Variants of a minibinder against ribonuclease VapC

Target, ribonuclease VapC: MMFLLDTNVLSELRKAGDGKADVNVVAWFSNEDAVNFYVSAITLMEIEIGILRMERRDAGQGSRLRAWMRDRVLPEFSDRTLPLDTAVSLRCARLHVPDLRPERDAFIAATALVHGMTLVTRNVSDFSGCGVNLVNPWLTPPSAPRA

Starting binder: SAERVRRLLEAALRYLGVERVRNVARIAYVLEASFLGILRLAAARRGPEAKRAVEEPIEDPEVQEVIRRFFESRGRDWEERFEEFLRRYLGDVQ

Predicted complex (target, then binder):
């Protein structure tokens, strides 16, 4: 099964070592095969925006986030970053009719729809009515591992 | 110490299985999250025996340092290096 991750999910997982991450999110991800995780180009853009802002505010922390992006995130997702191509754009247009949606949410939902992926997000209500399969790992209780 | 690291990895493999441990390692590496933190939570979900078996070695500062050094190292082919790390402490895990 293939999963499209949003930015908030990645941010939550990064907090796991400090004991600050939600236990249900960590448990859900520990049970899923990480090679089935995908991101939209929009998600990479959102991460990059945050790094650029941090570089202006705190150069040391910004430098560490820059290294993380360059050395870990981009190599890992080099084959699992989904573009905003024609198919995604045309599907996204269908989500804006009859009523407009927040543009980034529409692109992310359209990406999941085009590729038959489940969208992993905390904000399930923002995507209701889009026809995309959704998982909210904050609300999924820890379950016994299979096999 | 090598024996203490071996005990952690044996407990993790016994209660979580090798594929889950590999998965946790990938998540920890890519997100710079705590490998030991994720293992602790995954083991706790399996039950109190798994939790105890993993927590004791995790509390050992020497184990923490060995694990930290591995996940902070840089280089291509981190997956191959992790398989070597497993073999170094456990032998072949086929």
């Amino acid at each position: 099964m293939m999963f499209l991750l949003d930015t908030n999910v990645l941010s939550e997982l990064r907090k796991a070592g400090d004991g600050k991450a939600d236990v249900n999110v960590v448990a859900w991800f520990s049970n899923e095969d990480a090679v089935n995780f995908y991101v939209s180009a929009i998600t990479l853009m959102e991460i990059e925006i945050g790094i650029l802002r941090m570089e202006r505010r705190d150069a040391g922390q910004g430098s560490r986030l820059r290294a993380w992006m360059r050395d870990r995130v981009l190599p890992e997702f080099s084959d699992r970053t989904l573009p905003l191509d024609t198919a995604v754009s045309l599907r996204c247009a269908r989500l804006h009719v009859p009523d407009l949606r927040p543009e980034r949410d529409a692109f992310i939902a359209a990406t999941a729809l085009v590729h038959g992926m489940t969208l992993v997000t905390r904000n399930v209500s923002d995507f209701s009515g889009c026809g995309v399969n959704l998982v909210n790992p904050w609300l999924t209780p820890p379950s016994a591992p299979r096999a | 110490s090598a024996e203490r690291v071996r005990r952690l990895l044996e407990a993790a493999l016994r209660y979580l299985g090798v594929e889950r441990v590999r998965n946790v390692a990938r998540i920890a590496y890519v997100l710079e999250a705590s490998f030991l933190g994720i293992l602790r939570l995954a083991a706790a979900r399996r039950g109190p025996e798994a939790k105890r078996a993993v927590e004791e070695p995790i509390e050992d500062p020497e184990v923490q340092e060995v694990i930290r050094r591995f996940f902070e190292s840089r280089g291509r082919d981190w997956e191959e290096r992790f398989e070597e790390f497993l073999r170094r402490y456990l032998g072949d895990v086929q």

Nothing was measured in the lab, and every structure and outcome here was a computed prediction.

Round 1. In this model, A33I appeared to leave the binder worse at binding the target. The swap put a bulkier, branched side chain in place of Ala33 in a binder loop. Neither version could be placed reliably on the target, so contacts offered no explanation. The starting sequence remained the working design.

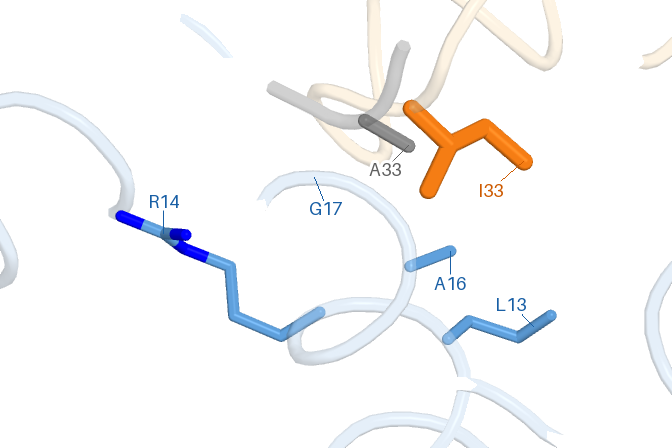
A33I beside target Leu13, Arg14 and Ala16, with the old side chain in gray, the new one in orange and target residues in blue. In every panel, a dashed line is a polar contact in that particular model; the text follows the consensus of the predictions, so the two can differ.

Round 2. With Y29F/R74N included, the binder was predicted to underperform the working design. Binder Tyr29 in helix 2 lost its hydroxyl, and loop residue Arg74 lost its positive charge. There was no trustworthy pose before or after, and the effects of the two swaps could not be separated. Both were dropped.

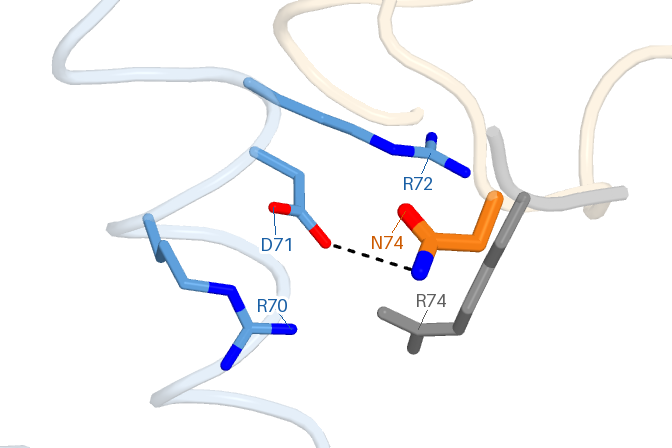
R74N near target Arg70, Asp71 and Arg72, with the old binder laid onto the new pose.

Round 3. What E32G/I38V produced was weaker predicted binding. The pair removed the acidic side chain of binder loop residue Glu32 and shortened Ile38 in helix 3. Glycine can also loosen a loop, but with the binder's placement still uncertain, no cause could be assigned. Neither swap was kept.

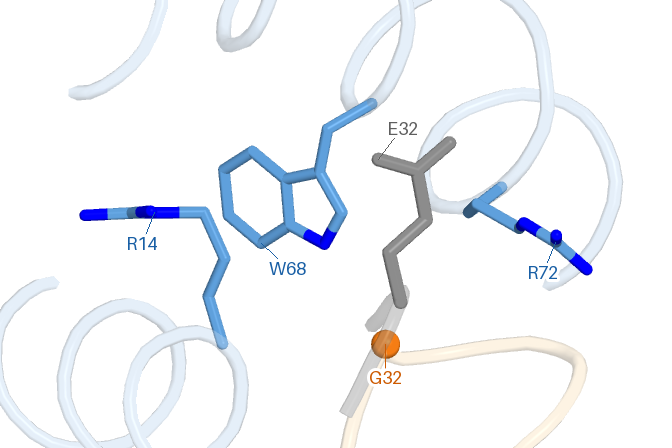
E32G with target Arg14, Trp68 and Arg72.

Round 4. The N23V swap seemed to hurt predicted binding. Binder Asn23 in helix 2 traded an amide capable of hydrogen bonding for a small, branched hydrophobic group. Neither complex was modelled well enough to show whether a contact had been lost, and the working design kept its asparagine.

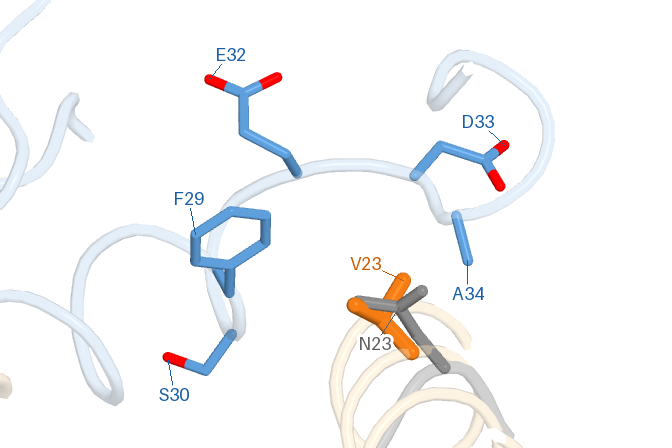
N23V with target Phe29, Ser30, Glu32, Asp33 and Ala34.

Round 5. The binder bearing N23M/R26K was predicted to engage the target less tightly than the working design did. In binder helix 2, Asn23 became a flexible hydrophobic residue, while position 26 stayed positive but lost its guanidinium group. The poses were too uncertain to implicate either swap, and the pair was set aside.

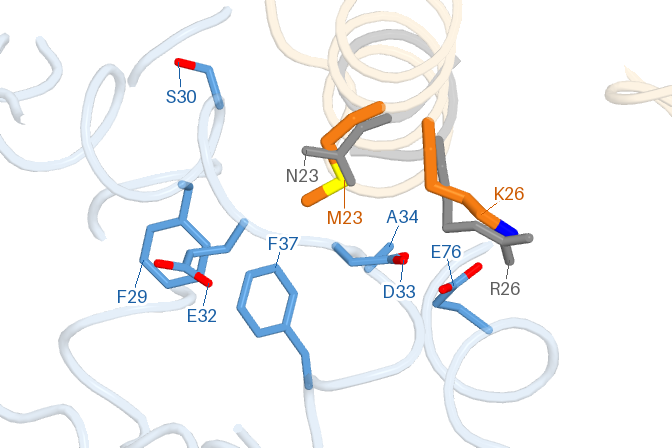
N23M/R26K with target Glu32, Asp33, Ala34 and Glu76.

Round 6. As for E32K, it gave a binder expected to hold the target more loosely. The swap reversed the charge of binder Glu32, again with no dependable pose to interpret. Both variants lacking this glutamate had fared worse, which suggested that the loop favored an acid, although only this round tested the position alone. The glutamate stayed.

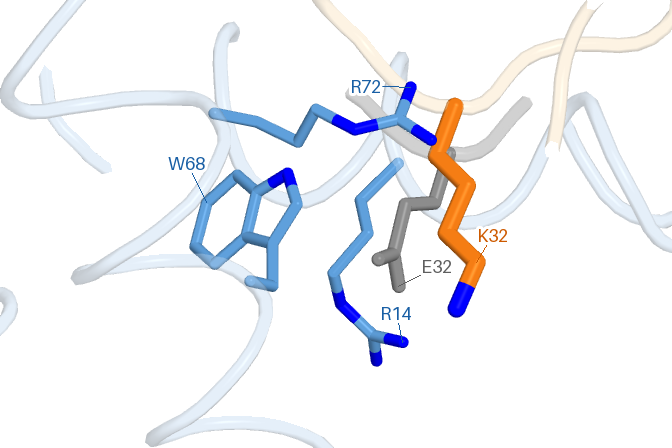
E32K with target Arg14, Trp68 and Arg72.

Round 7. In the model, N23R appeared to make the design a poorer binder, and it was discarded. Placement on the target remained unresolved. Valine, arginine and, as part of a pair, methionine had all fallen short at binder position 23, so a preference for asparagine's short, neutral, polar side chain was a reasonable inference.

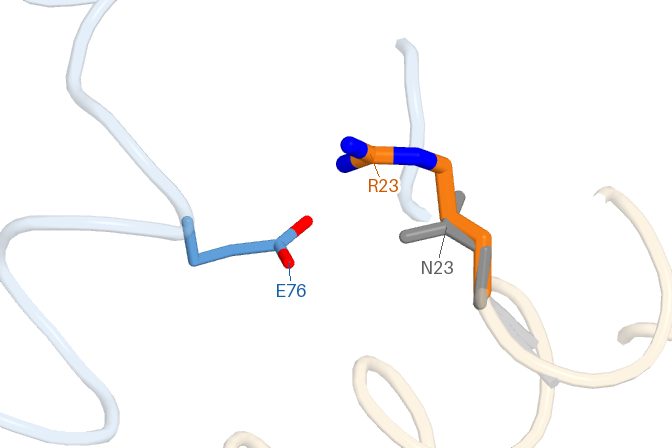
N23R near target Glu76, with the old binder laid onto the new pose.

Round 8. As long as it carried Y29D/R45I, the binder was expected to trail the working design. An acid replaced the ring of binder Tyr29, and a hydrophobic side chain replaced the charged Arg45 in helix 3. No reliable contacts were available to account for the decline, and neither swap went forward.

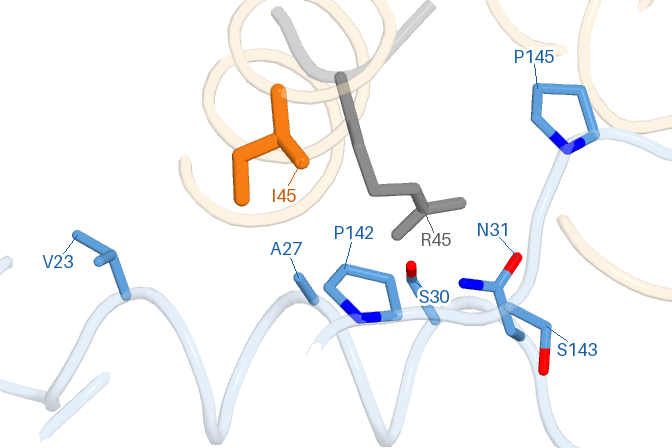
R45I with target Ala27, Ser30, Asn31 and Pro145.

Round 9. R20Y produced weaker computed binding. Binder Arg20 in helix 2 exchanged a long, positive side chain for a neutral aromatic one. Neither version settled convincingly on the target, leaving the reason open, and the starting sequence was still the working design.

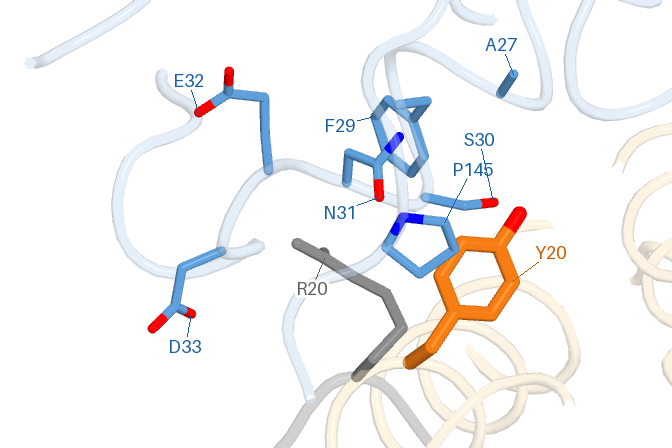
R20Y with target Ser30, Asn31, Glu32 and Asp33.

Round 10. The V24L swap seemed to help predicted binding. The binder now took up a credible pose, in which its Leu24, in helix 2, rested against target Ser30. Leucine reaches farther than valine and is more comfortable in a helix, so either better packing or a steadier helix might have been responsible. V24L entered the working design.

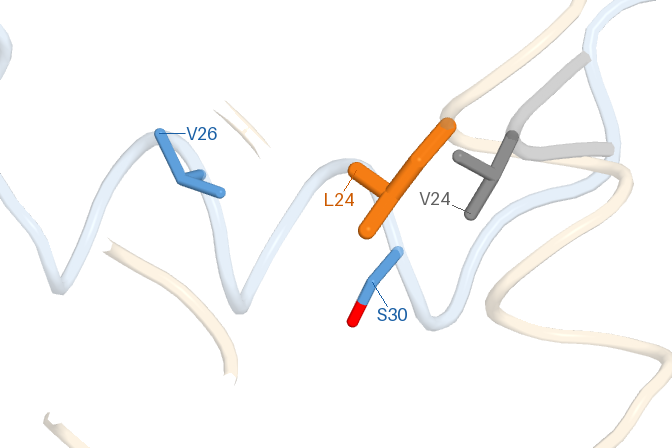
V24L with target Val26 and Ser30.

Round 11. The binder bearing I38L was predicted to engage the target far more tightly than the working design did. In binder helix 3, Ile38 had lain against target Ala16, whereas Leu38 reached both Ala16 and target Val26. Elsewhere, binder Ala33 lost its contact with target Arg14. Since the two side chains are isomers, the gain probably came from shape, with leucine's more distant branch point better suiting this hydrophobic patch. I38L was carried forward.

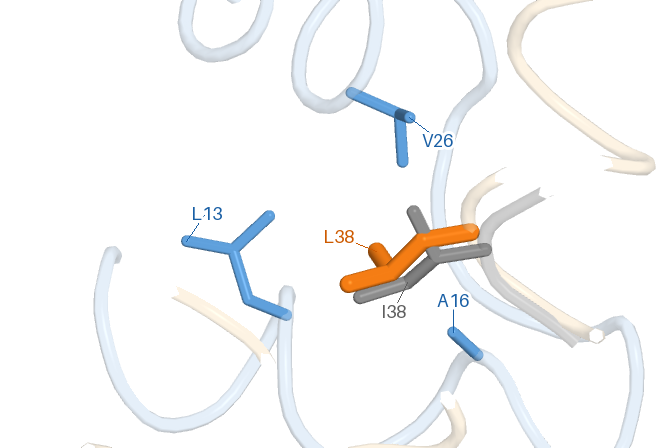
I38L with target Leu13, Ala16 and Val26.

Round 12. As for L41W/R45V, the modelled binding was far looser. In helix 3, binder Leu41 had nestled among target Ala16, Ala21, Val23 and Val26, while binder Arg45 had leaned on target Val23 and hydrogen-bonded to target Asn24. The variant could no longer be placed with confidence. Tryptophan may have been too large for that surface, or valine may have cost a useful polar contact, but the pair did not distinguish these possibilities. Both swaps were dropped.

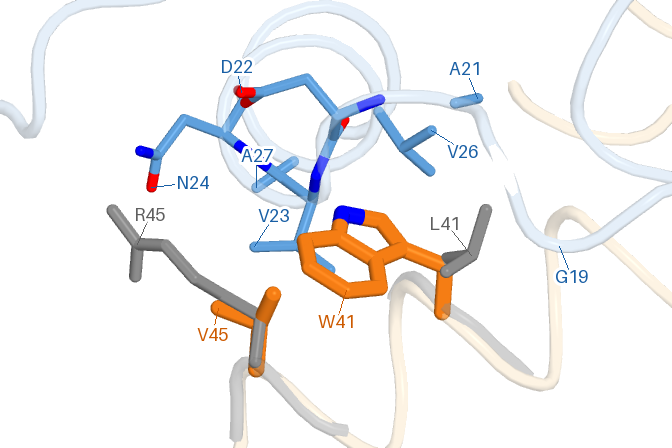
L41W/R45V near target Ala21, Val23, Asn24 and Val26, with the variant laid onto the earlier design's pose.

Round 13. In this model, G37D/L41A appeared to leave the binder better at binding the target. In binder helix 3, Gly37 had only grazed target Ala16, and Asp37 brushed both Ala16 and Val26. Binder Ala41 gave up leucine's contacts with target Ala16, Ala21 and Val23, kept Val26 and added Ala27. Contacts along helix 2 changed too. Binder Arg20 left target Ser30 and Asn31 for a hydrogen bond to the backbone of target Glu32 and a salt bridge with target Asp33. Binder Asn23 lost a hydrogen bond to the backbone of target Ser30 and came against Asp33. A smaller residue at position 41 may have let the binder reseat itself, though neither swap was tested alone. Both joined the working design.

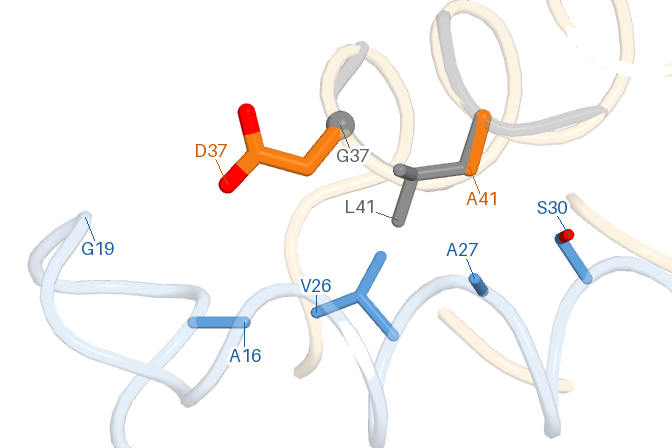
G37D/L41A near target Ala16, Val26 and Ala27, with the old binder laid onto the new pose.

Round 14. With Y29R included, the binder was predicted to underperform the working design. Binder Tyr29 had lain against target Arg72 and hydrogen-bonded to it through its own backbone. Arg29 preserved both interactions but brought a positive charge close to that arginine. Binder Arg26 also ended up near the like-charged target Arg80, while binder Arg45 gained contact with target Pro142. Repulsion plausibly contributed here, though it could not explain the earlier paired swaps to phenylalanine and aspartate. Tyr29 was retained.

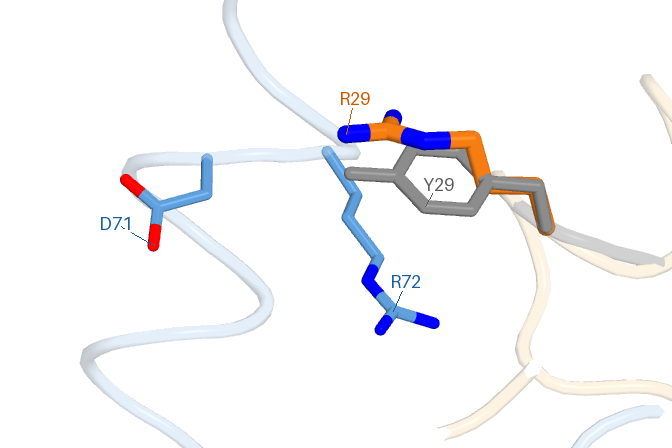
Y29R with target Asp71 and Arg72.

Round 15. What R20Q produced was weaker predicted binding. Binder Arg20's salt bridge with target Asp33 and hydrogen bond to the target Glu32 backbone gave way to a hydrogen bond from Gln20 to the target Ser30 backbone. Binder Ile27 gained contact with target Ala34, and binder Arg45 a hydrogen bond to target Asn31, apparently without making up the loss. Together with R20Y, this suggested that the position favored a long, positive side chain. Arg20 stayed.

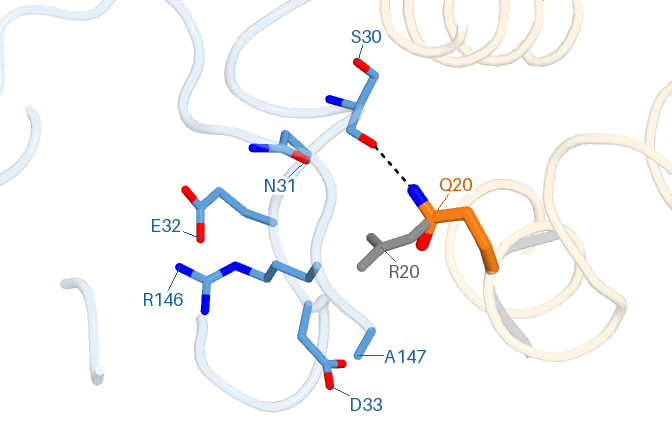
R20Q with target Ser30, Asn31, Glu32 and Asp33.

Round 16. The R26Q swap seemed to hurt modelled binding. Binder Arg26 had sat against target Ala34 and Glu76 and formed a salt bridge with the latter. Gln26 still met Ala34 but offered Glu76 only a hydrogen bond. The shorter, neutral amide was probably a poorer partner for the carboxylate, and the swap was not kept.

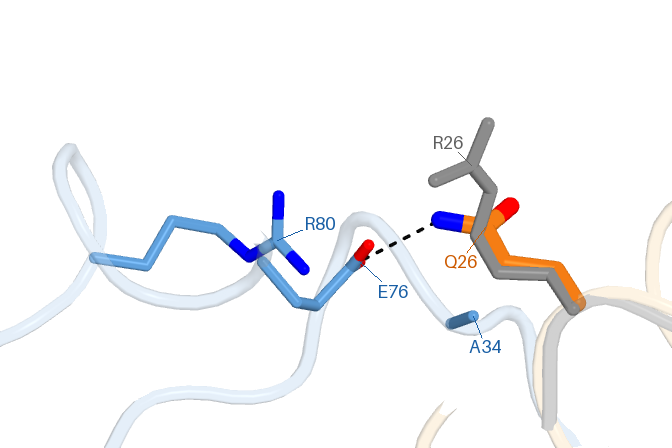
R26Q with target Ala34, Glu76 and Arg80.

Round 17. The binder bearing L31E was predicted to engage the target far less tightly than the working design did. Binder Leu31 in helix 2 had fitted against target Leu10 and Leu13, and with glutamate there the model found no convincing pose. Burying a charge against hydrophobic side chains is costly, which was the likely reason for so large a loss. Leu31 was retained.

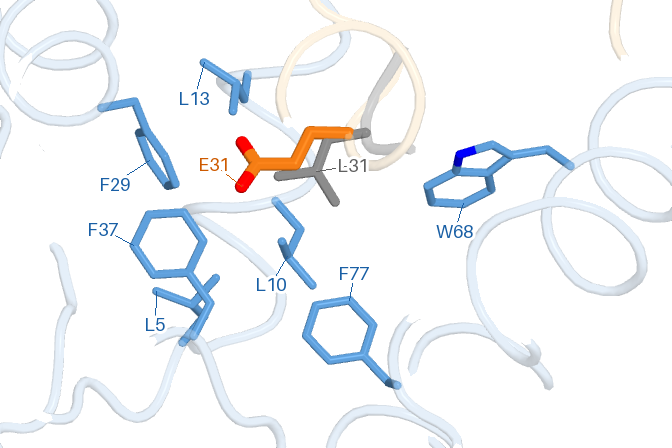
L31E near target Leu10, Leu13, Phe29, Phe37 and Trp68, with the variant laid onto the earlier design's pose.

The best design overall was the one from round 13. It carried V24L/G37D/I38L/L41A, ranked far above the start in predicted binding and had a confidently modelled interface.

Final binder: SAERVRRLLEAALRYLGVERVRNLARIAYVLEASFLDLLRAAAARRGPEAKRAVEEPIEDPEVQEVIRRFFESRGRDWEERFEEFLRRYLGDVQ

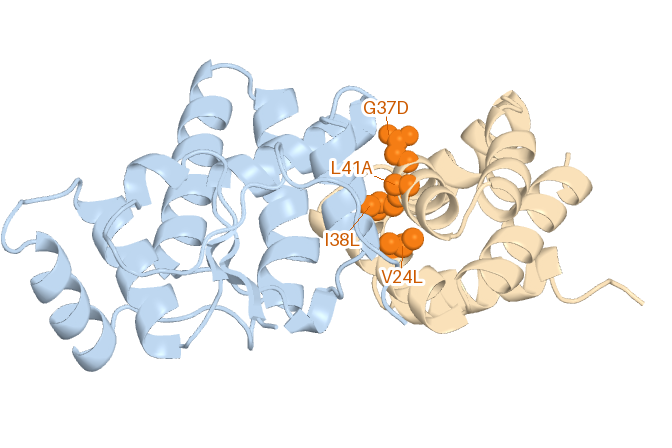
The whole final complex, with the target in pale blue, the binder in pale orange and the side chains that differ from the start as orange spheres.

Against this target, the predictions favored a hydrophobic center supplied by binder helices 2 and 3. In the final model, binder Leu31 met target Leu10 and Leu13, binder Leu38 met target Val26, Phe29 and Ser30, and binder Leu24 met target Ser30. Single swaps supported leucine at all three positions, most strongly at 31 and 38. Binder Ile27 lay against target Phe29 and Phe37 but was never varied. A small residue at binder position 41, facing target Val26 and Ala27, was favored in combination with binder Asp37.

Around that center, the predictions favored complementary charges: binder Arg20 opposite target Asp33, binder Arg26 opposite target Glu76, and binder Glu32 paired with target Arg14 and Arg72. They also favored binder Asn23, whose amide hydrogen-bonded to the target backbone at Glu32 and Ala34, and the uncharged binder Tyr29 beside target Arg72. Binder Arg45 hydrogen-bonded to target Ser30 and the Ala27 backbone, but its contribution was never isolated.

The predictions argued against an acid at binder position 31, a positive charge at 29 or 32, and neutral replacements for Arg20 or Arg26. They also weighed heavily against combining a bulky tryptophan at 41 with valine at 45.